# Nanobody Variants Against a Vibrio Leucine-Rich Repeat Protein

The target was a leucine-rich repeat protein from Vibrio.

Target sequence: MTTHTLEVNDVKFDKETGTILSYEADYRDIEIPSHFDNVEVRTIGRNAFCHNCITNIILPNTLQRLEYGALSMNFITHIVVPESVEFIGEYALYMEDAEI

Starting nanobody, with residues numbered sequentially along the chain: QVQLVESGGGLVQAGDSLTLSCAASGRGFRFYDFGWFRQHPGKEREFVASITSDDGRTYYADSVKGRFTISRDDVKNMVYLQMNSLKPEDTAVYYCAADLGRDSDDPRREYEYWGQGTQVTVSS

Structure prediction before any mutation:
């Protein structure tokens, strides 16, 4: 069992801003590479990985922003946020809604 | 999985007001955009209003601007449509819809989850 390094077709990726807009695959133990098609991955967009049953995610050292809900509603218990990250949006790392 | 149940429809007279409610169940209400759509007899479903996750921006169809107001309550997991100055042409089945708030600038997009609908009938 190995961590899957994402490829560009595993996501919707905005090459103009370096933003992952949506996760399109079903791997649960993943690594986000520093680049897709020679464009740096700089932002994980709003709710981009929300509700994907992810158990482990490795973030690239190019990452600057985690937007609202970016990694929310998964099963991540330990995450290293790279020093490059300068903004963490509300609920970006929120995993469980106790009301449910 | 998000389940949506509309209520509050009924028979009213032109000029009346009515509030529709949409109860949402499932995890992560705060991450969803919600919309109201309606379907007139023999017509395709049309956009009425939407409200985004996070910042609560609202969008309205031109035919309802100034008369209808969408709102959400993230504590009670409720979405509302306040309909004022109702006209007979507002007669339709009204549907609540939900979709994860990734592309919230496209309020007319195809939403993932839909309720059963509630009938609103406005008599002259």
């Amino acid at each position: 069992m190995t961590t899957h390094t994402l490829e560009v077709n595993d996501v919707k990726f905005d090459k103009e801003t370096g933003t992952i807009l949506s996760y399109e695959a079903d791997y649960r133990d993943i690594e986000i590479p520093s680049h897709f098609d020679n464009v740096e991955v700089r932002t994980i967009g709003r709710n981009a990985f929300c509700h994907n049953c992810i158990t482990n995610i490795i973030l690239p050292n190019t990452l600057q922003r985690l937007e609202y809900g970016a990694l929310s509603m998964n099963f991540i218990t330990h995450i290293v946020v790279p020093e490059s990250v300068e903004f963490i949006g509300e609920y970006a790392l929120y995993m469980e809604d106790a009301e449910i | 999985q998000v389940q949506l149940v509309e209520s509050g429809g009924g028979l009213v007279q032109a000029g009346d007001s009515l509030t529709l409610s949409c109860a949402a169940s499932g995890r992560g209400f705060r991450f969803y955009d919600f919309g109201w759509f309606r379907q007139h007899p023999g017509k395709e479903r049309e956009f009425v209003a939407s409200i985004t996750s996070d910042d609560g921006r609202t969008y309205y169809a031109d035919s309802v601007k100034g008369r209808f107001t969408i709102s959400r309550d993230d504590v009670k997991n409720m979405v509302y449509l306040q309909m004022n100055s109702l006209k007979p042409e507002d007669t339709a089945v009204y549907y609540c819809a939900a979709d994860l708030g990734r592309d919230s600038d496209d309020p007319r997009r195809e939403y993932e989850y839909w309720g059963q609908g509630t009938q609103v009938t406005v008599s002259s």

No binding was measured for this document; every structure and every outcome in it was computed.

## CDR1 and Its Neighbouring Loops

The first variant carried F31W. Phe31, in CDR1 of the nanobody, made a backbone hydrogen bond to the target's Asn47, and its ring lay against target residues Asn47, Cys50, Tyr68, Gly69, Ser72, Met73, Tyr91 and Tyr94. F31W was predicted to make binding far weaker, so the starting design remained the incumbent. The model did not settle on a reliable placement for Trp31, and no new contacts could be read. Tryptophan is also aromatic but larger than phenylalanine, so a likely reason is that the site had no room for it.

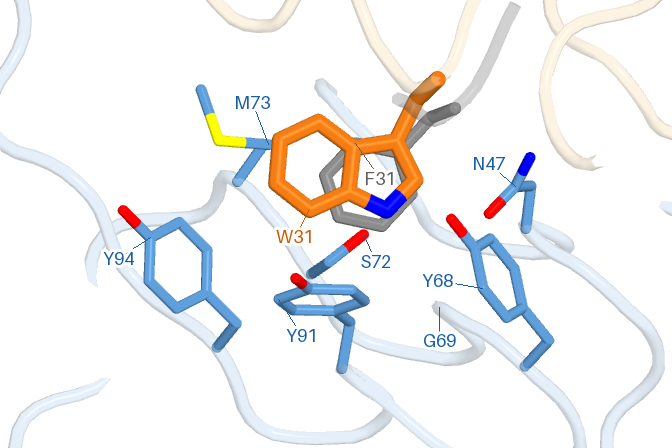
Close-up of F31W, with the old side chain in gray, the new one in orange and target residues Asn47, Tyr68, Gly69, Ser72, Met73, Tyr91 and Tyr94 in blue. Dashes in these pictures mark polar contacts in a single prediction; the text counts only contacts that most of the models share.

The next variant combined R27G + G101D + R102K. In CDR1, Arg27 made a backbone hydrogen bond to the target's His51. In CDR3, Gly101 made backbone hydrogen bonds to the target's Arg46 and Asn47, while Arg102 packed against Ser22 and Asn47 and its side chain hydrogen-bonded to the backbone of Asn47 and Cys50. The variant was expected to bind more loosely than the incumbent, which was kept. Asp101 formed a salt bridge with Arg46, and Lys102 hydrogen-bonded to Ser22, but Gly27 made only slight contact with the target. The loss of Arg27's hydrogen bond may have contributed, though the three substitutions cannot be separated.

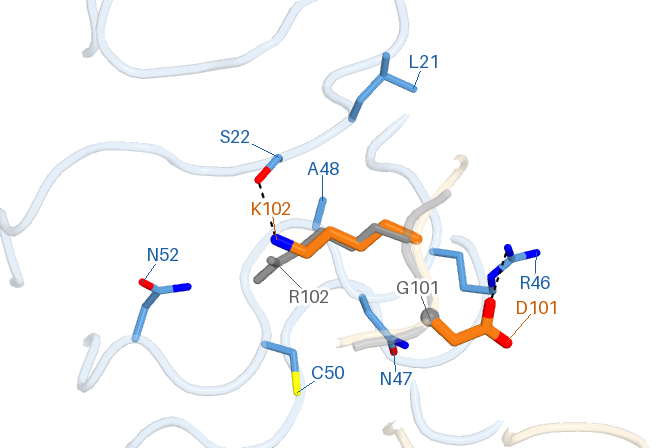
Close-up of R102K and G101D, with target residues Leu21, Ser22, Arg46, Asn47, Ala48, Cys50 and Asn52.

The third variant joined F31L + S53D + R102I. Phe31 and Arg102 held the contacts already described, and Ser53, in CDR2, lay only lightly against the target's Arg46, Asn47 and Tyr68. Grafting all three onto the incumbent was predicted to loosen its grip on the target greatly, and none was carried forward. No dependable arrangement emerged for any of the new side chains. Leucine lacks the aromatic ring of phenylalanine and isoleucine cannot hydrogen-bond through its side chain as arginine did; either loss could have mattered.

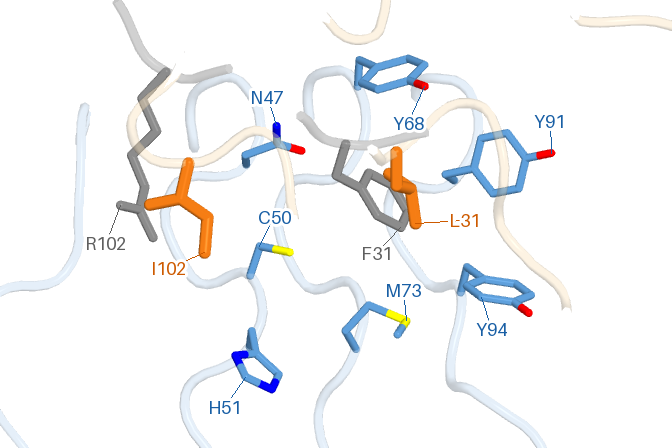
Close-up of F31L and R102I, with target residues Asn47, Cys50, His51, Tyr68, Met73, Tyr91 and Tyr94.

Y32H came next, as a single substitution. Tyr32, in CDR1, packed against the target's His51. The substitution was predicted to make binding stronger, and the variant became the incumbent. His32 itself kept no steady contact with the target. The gains lay elsewhere: the binder's Arg30 paired with the target's Asp97, and binder residues Asp33 and Asp103 both formed salt bridges with Arg46. Arg27 lost its hydrogen bond to His51, and Arg102 no longer packed on Asn47. The new pairs of opposite charge probably outweighed these losses, although the contacts do not show how position 32 brought them about.

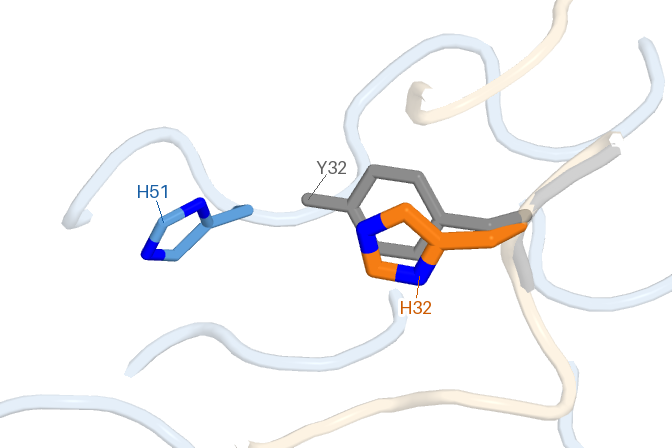
Close-up of Y32H, with target residue His51.

## CDR3 Contacts

D103W replaced the CDR3 aspartate that had just gained a salt bridge with the target's Arg46. The variant was predicted to bind more loosely than the incumbent, which stood. Trp103 packed instead against the target's Lys12 and Leu21. Tryptophan carries no charge, so the new packing probably did not repay the lost ion pair.

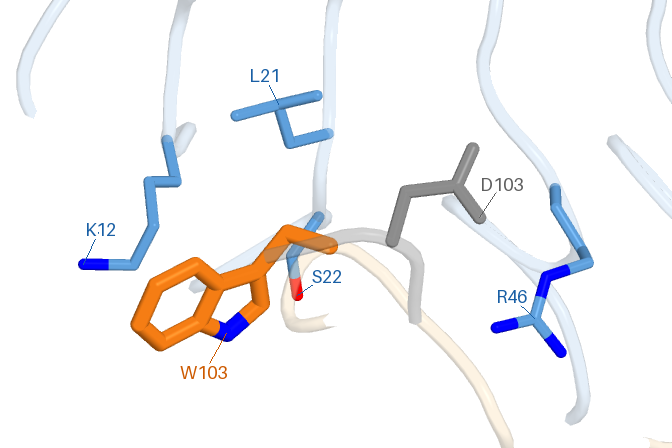
Close-up of D103W, with target residues Lys12, Leu21, Ser22 and Arg46.

R102K was then tested alone on the Y32H background. There, Arg102 packed against the target's Ser22 and its side chain hydrogen-bonded to the backbone of Asn47. Grafting R102K onto the incumbent was predicted to improve its grip on the target, and the substitution was retained. Lys102 hydrogen-bonded to Ser22 and to the backbone of Ala48, packed against Asn47, and made a backbone hydrogen bond to Arg46. The salt bridge between the binder's Arg30 and Asp97 disappeared. Lysine keeps the positive charge on a slimmer side chain, which may have suited this polar stretch better.

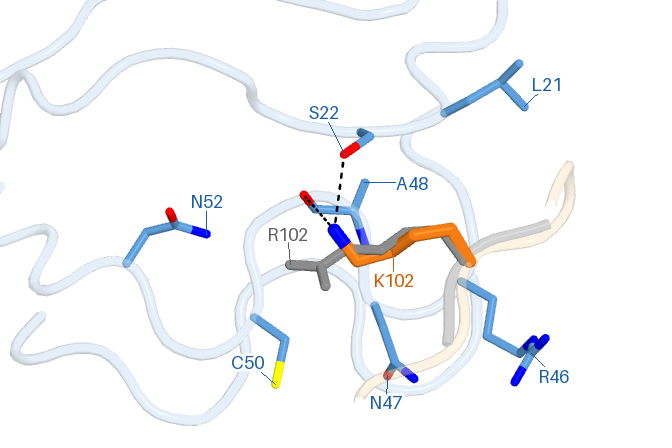
Close-up of R102K, with target residues Leu21, Ser22, Arg46, Asn47, Ala48, Cys50 and Asn52.

L100I altered the neighbouring part of CDR3, where Leu100 packed against the target's Cys50 and His51. The substitution was expected to make binding stronger, and it joined the incumbent. Ile100 kept both contacts and added Asn47. Elsewhere, the binder's Arg27 packed on Glu99 and its Ser53 hydrogen-bonded to Asn47. Since the two side chains are equally greasy, the likely advantage was isoleucine's different shape, which reached one more target residue.

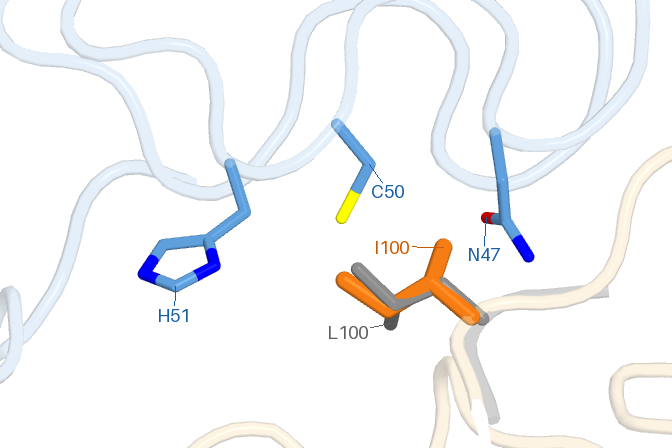
Close-up of L100I, with target residues Asn47, Cys50 and His51.

## CDR1 and CDR3 Around the Target Loops

The following variant combined R27K + R57Q + I100S. Arg27 now hydrogen-bonded through its side chain to the backbone of the target's Asp97 and packed on Asp97 and Glu99. Arg57, in CDR2, sat near Arg46, a residue of like charge, and Ile100 packed against Asn47, Cys50 and His51. The variant was predicted to bind far more loosely than the incumbent, and all three substitutions were dropped. Lys27 moved to Met73, Gln57 had no steady contact, and Ser100 kept only a backbone hydrogen bond to Asn47. Replacing greasy isoleucine with small, polar serine probably cost packing, but its share of the result was not isolated.

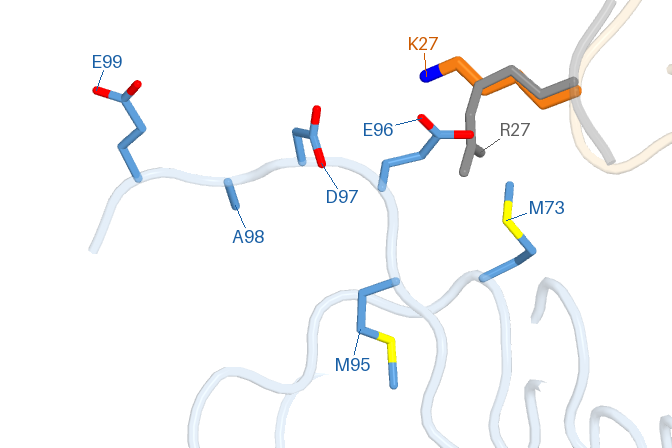
Close-up of R27K, with target residues Met73, Met95, Glu96, Asp97, Ala98 and Glu99.

G101D was next tried alone. Gly101 contributed a backbone hydrogen bond to the target's Asn47. Grafting G101D onto the incumbent was predicted to loosen its grip on the target greatly, so glycine stayed. Asp101 kept that hydrogen bond and gained a salt bridge with Arg46, but the binder's Asp33 lost its own salt bridge with Arg46, Ser53 lost a hydrogen bond to the same residue, and Ile100 no longer packed on Asn47. One plausible reading is that two binder aspartates, which repel each other, were competing for one arginine.

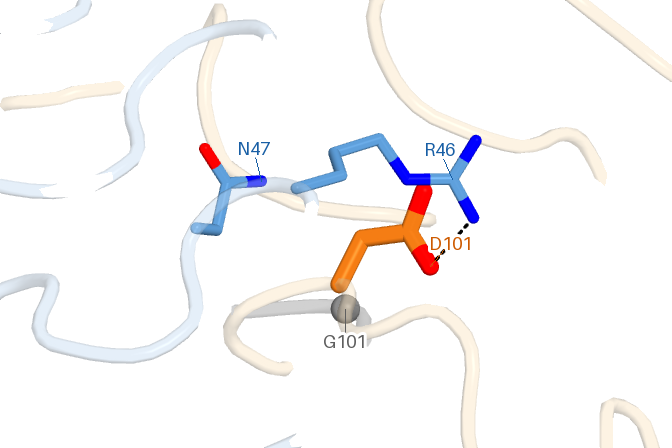
Close-up of G101D, with target residues Arg46 and Asn47.

R27G removed the whole Arg27 side chain, and with it the contacts to the target's Asp97 and Glu99. The substitution was predicted to make binding no different, and the incumbent was left as it was. Gly27 made no steady contact. Those contacts at the edge of the acidic stretch therefore seemed to add little, perhaps because a long, flexible side chain pays a price for being held in place.

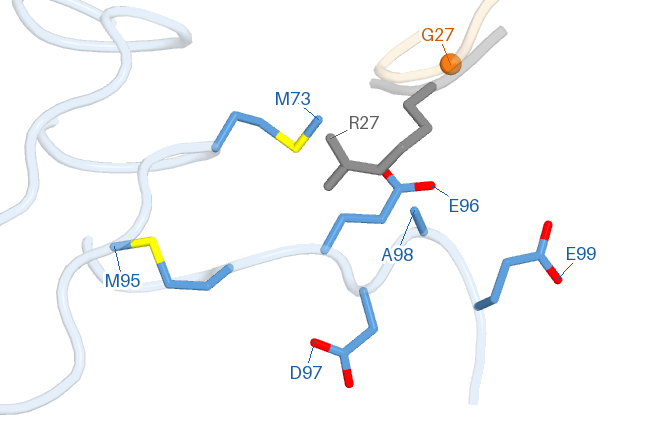
Close-up of R27G, with target residues Met73, Met95, Glu96, Asp97, Ala98 and Glu99.

G26S + R27Q + G101A followed. Gly26, in CDR1, had no steady contact with the target; Arg27 and Gly101 held the contacts described above. The variant was expected to bind far more loosely than the incumbent, which was retained. No trustworthy placement resulted for any of the three new residues. The contacts do not explain the drop, although the added bulk at two glycines may have disturbed the loops.

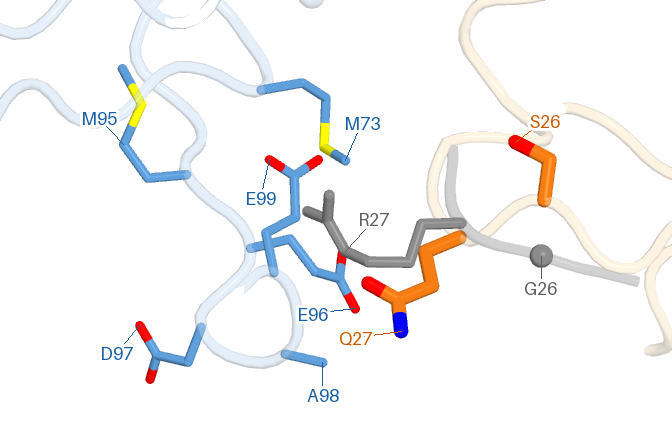
Close-up of R27Q and G26S, with target residues Met73, Met95, Glu96, Asp97, Ala98 and Glu99.

The next variant joined D33G + G101D + S104G. Asp33 held a salt bridge with the target's Arg46, Gly101 made its backbone hydrogen bond to Asn47, and Ser104, in CDR3, lightly touched Lys12 and Leu21. Grafting the three onto the incumbent was predicted to improve its grip on the target, and all were carried forward. Asp101 paired with Arg46 and kept the hydrogen bond to Asn47, while Gly33 and Gly104 had no steady contacts. Removing the negative charge at position 33 may have relieved the competition for Arg46, but the part played by S104G was not separated.

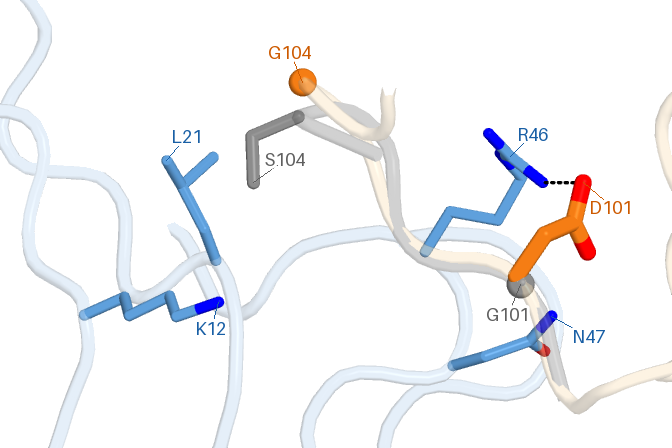
Close-up of G101D and S104G, with target residues Lys12, Leu21, Arg46 and Asn47.

## CDR3 and CDR2 Against the Target Loops

I100T + K102V + D103E changed three CDR3 positions together. Ile100 packed against the target's Asn47, Cys50 and His51; Lys102 hydrogen-bonded to Ser22, packed on Ser22, Asn47 and Ala48, and made a backbone hydrogen bond to Arg46; Asp103 formed a salt bridge with Arg46. Together they were predicted to make binding far weaker, and the incumbent was unchanged. The model gave no firm position for the new side chains. Valine can neither carry lysine's charge nor hydrogen-bond through its side chain, which may be part of the reason.

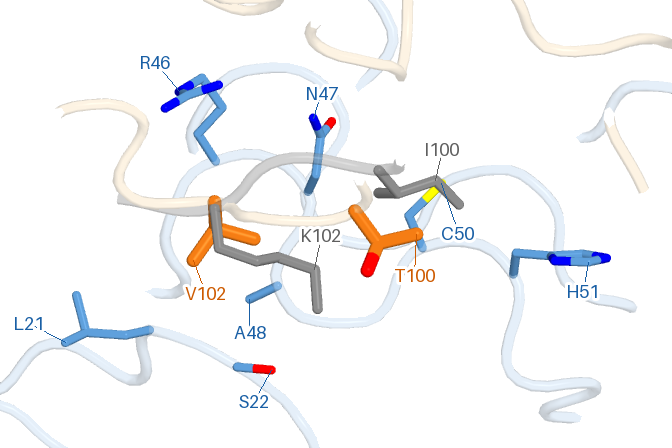
Close-up of K102V and I100T, laid onto the earlier design's pose, with target residues Leu21, Ser22, Arg46, Asn47, Ala48, Cys50 and His51.

G28A + I100L + D101G came next. Gly28, in CDR1, lightly touched the target's Met73 and Glu96, Ile100 held its three packing contacts, and Asp101 held its salt bridge with Arg46 and hydrogen bond to Asn47. The variant was predicted to bind far more loosely than the incumbent, and none of it was kept. Leu100 packed only on Cys50, and Gly101 kept the hydrogen bond but not the salt bridge. The binder's Asp103 gained contacts with Arg46, while Ser53 and Lys102 lost some of theirs. The missing charge at position 101 probably contributed, alongside the reduced packing.

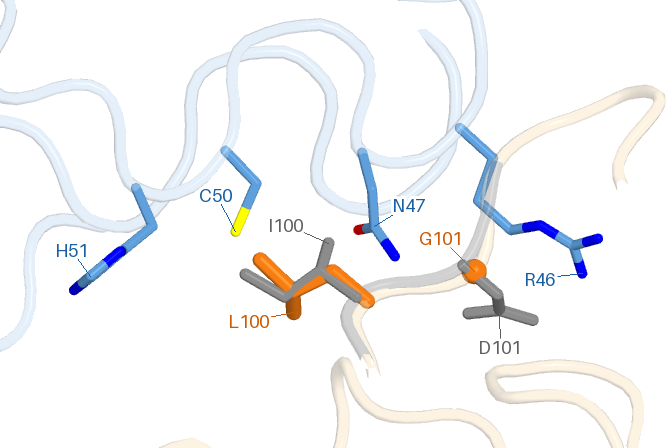
Close-up of I100L and D101G, with target residues Arg46, Asn47, Cys50 and His51.

D54K reversed a charge in CDR2. Asp54 packed against the target's Tyr68 and sat near Glu90, which is also negative. Grafting D54K onto the incumbent was predicted to leave its grip on the target unchanged, and aspartate was kept. Lys54 packed on Tyr68 and Arg46, and the binder's Arg27 packed on Glu96. Relief from one like charge was probably offset by nearness to another, Arg46.

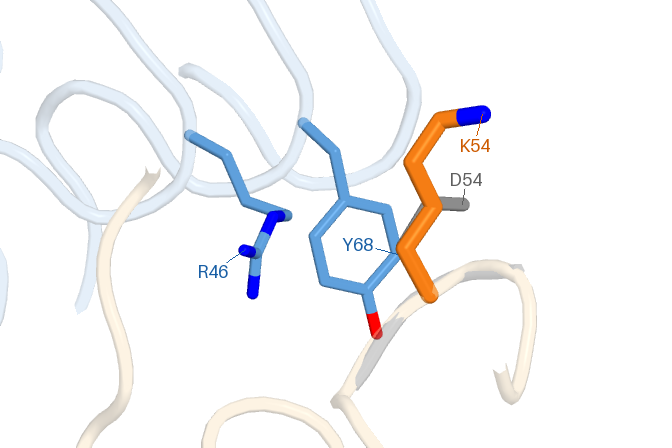
Close-up of D54K, with target residues Arg46 and Tyr68.

F31I + I100D + D103Y combined one CDR1 and two CDR3 substitutions. Phe31 still had the broad set of contacts it began with, Ile100 packed on the target's Asn47, Cys50 and His51, and Asp103 paired with Arg46. The three were predicted to make binding far weaker, and the incumbent held. No credible placement was obtained for the new residues. The variant gave up an aromatic ring, a greasy side chain and a negative charge at once, and any of these losses could have weighed on the result.

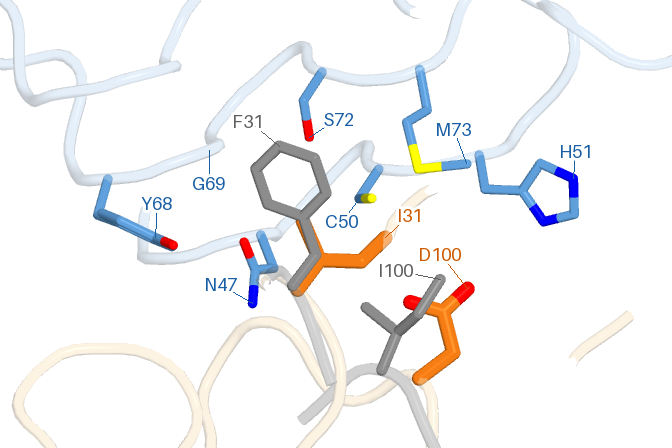
Close-up of F31I and I100D, laid onto the earlier design's pose, with target residues Asn47, Cys50, His51, Tyr68, Gly69, Ser72 and Met73.

## The Complete Interface

The best design overall was the one carrying Y32H + R102K + L100I + D33G + G101D + S104G. It was predicted to bind far more tightly than the starting nanobody.

Best design: QVQLVESGGGLVQAGDSLTLSCAASGRGFRFHGFGWFRQHPGKEREFVASITSDDGRTYYADSVKGRFTISRDDVKNMVYLQMNSLKPEDTAVYYCAADIDKDGDDPRREYEYWGQGTQVTVSS

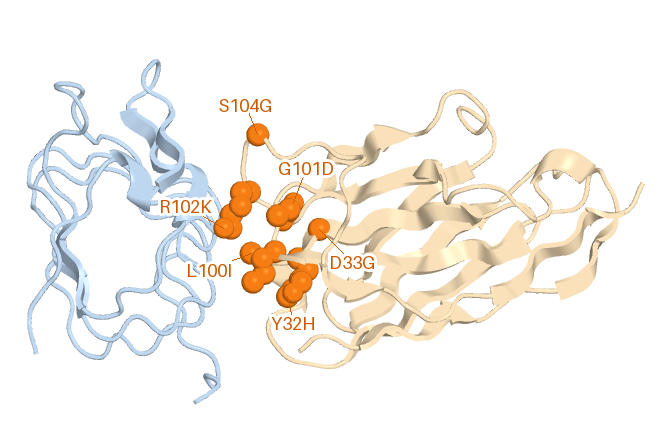
The whole final complex, with the target in pale blue, the binder in pale orange and the side chains that differ from the start as orange spheres.

## What This Target Wants From a Binder

The predictions favored phenylalanine at binder position 31, set against the target's Asn47, Tyr68, Met73, Tyr91 and Tyr94. Tryptophan alone was predicted to be far worse, as were the groups containing leucine or isoleucine.

At position 100 they favored isoleucine, which beat leucine in a direct comparison. Serine, threonine and aspartate appeared only in groups that fared far worse, so avoiding polar residues there is sensible but not proven.

Lysine was favored at position 102, near Ser22 and Ala48. It improved on arginine when tested alone after Y32H; an earlier group containing it had fared worse. Isoleucine and valine appeared only in losing groups.

The target's Arg46 called for negative charge. Aspartate at 103 was preferred to tryptophan, while glutamate and tyrosine were never tested there alone. Aspartate at 101 was favored only together with D33G and S104G; on its own, with Asp33 present, it was predicted to be far worse. The advice is to place acids around Arg46 with care, not simply to add more.

Histidine was favored over tyrosine at position 32, through changes elsewhere in the interface. Positions 27 and 54 looked forgiving, since R27G and D54K alone made no predicted difference, so effort is better spent on positions 31, 100, 101, 102 and 103.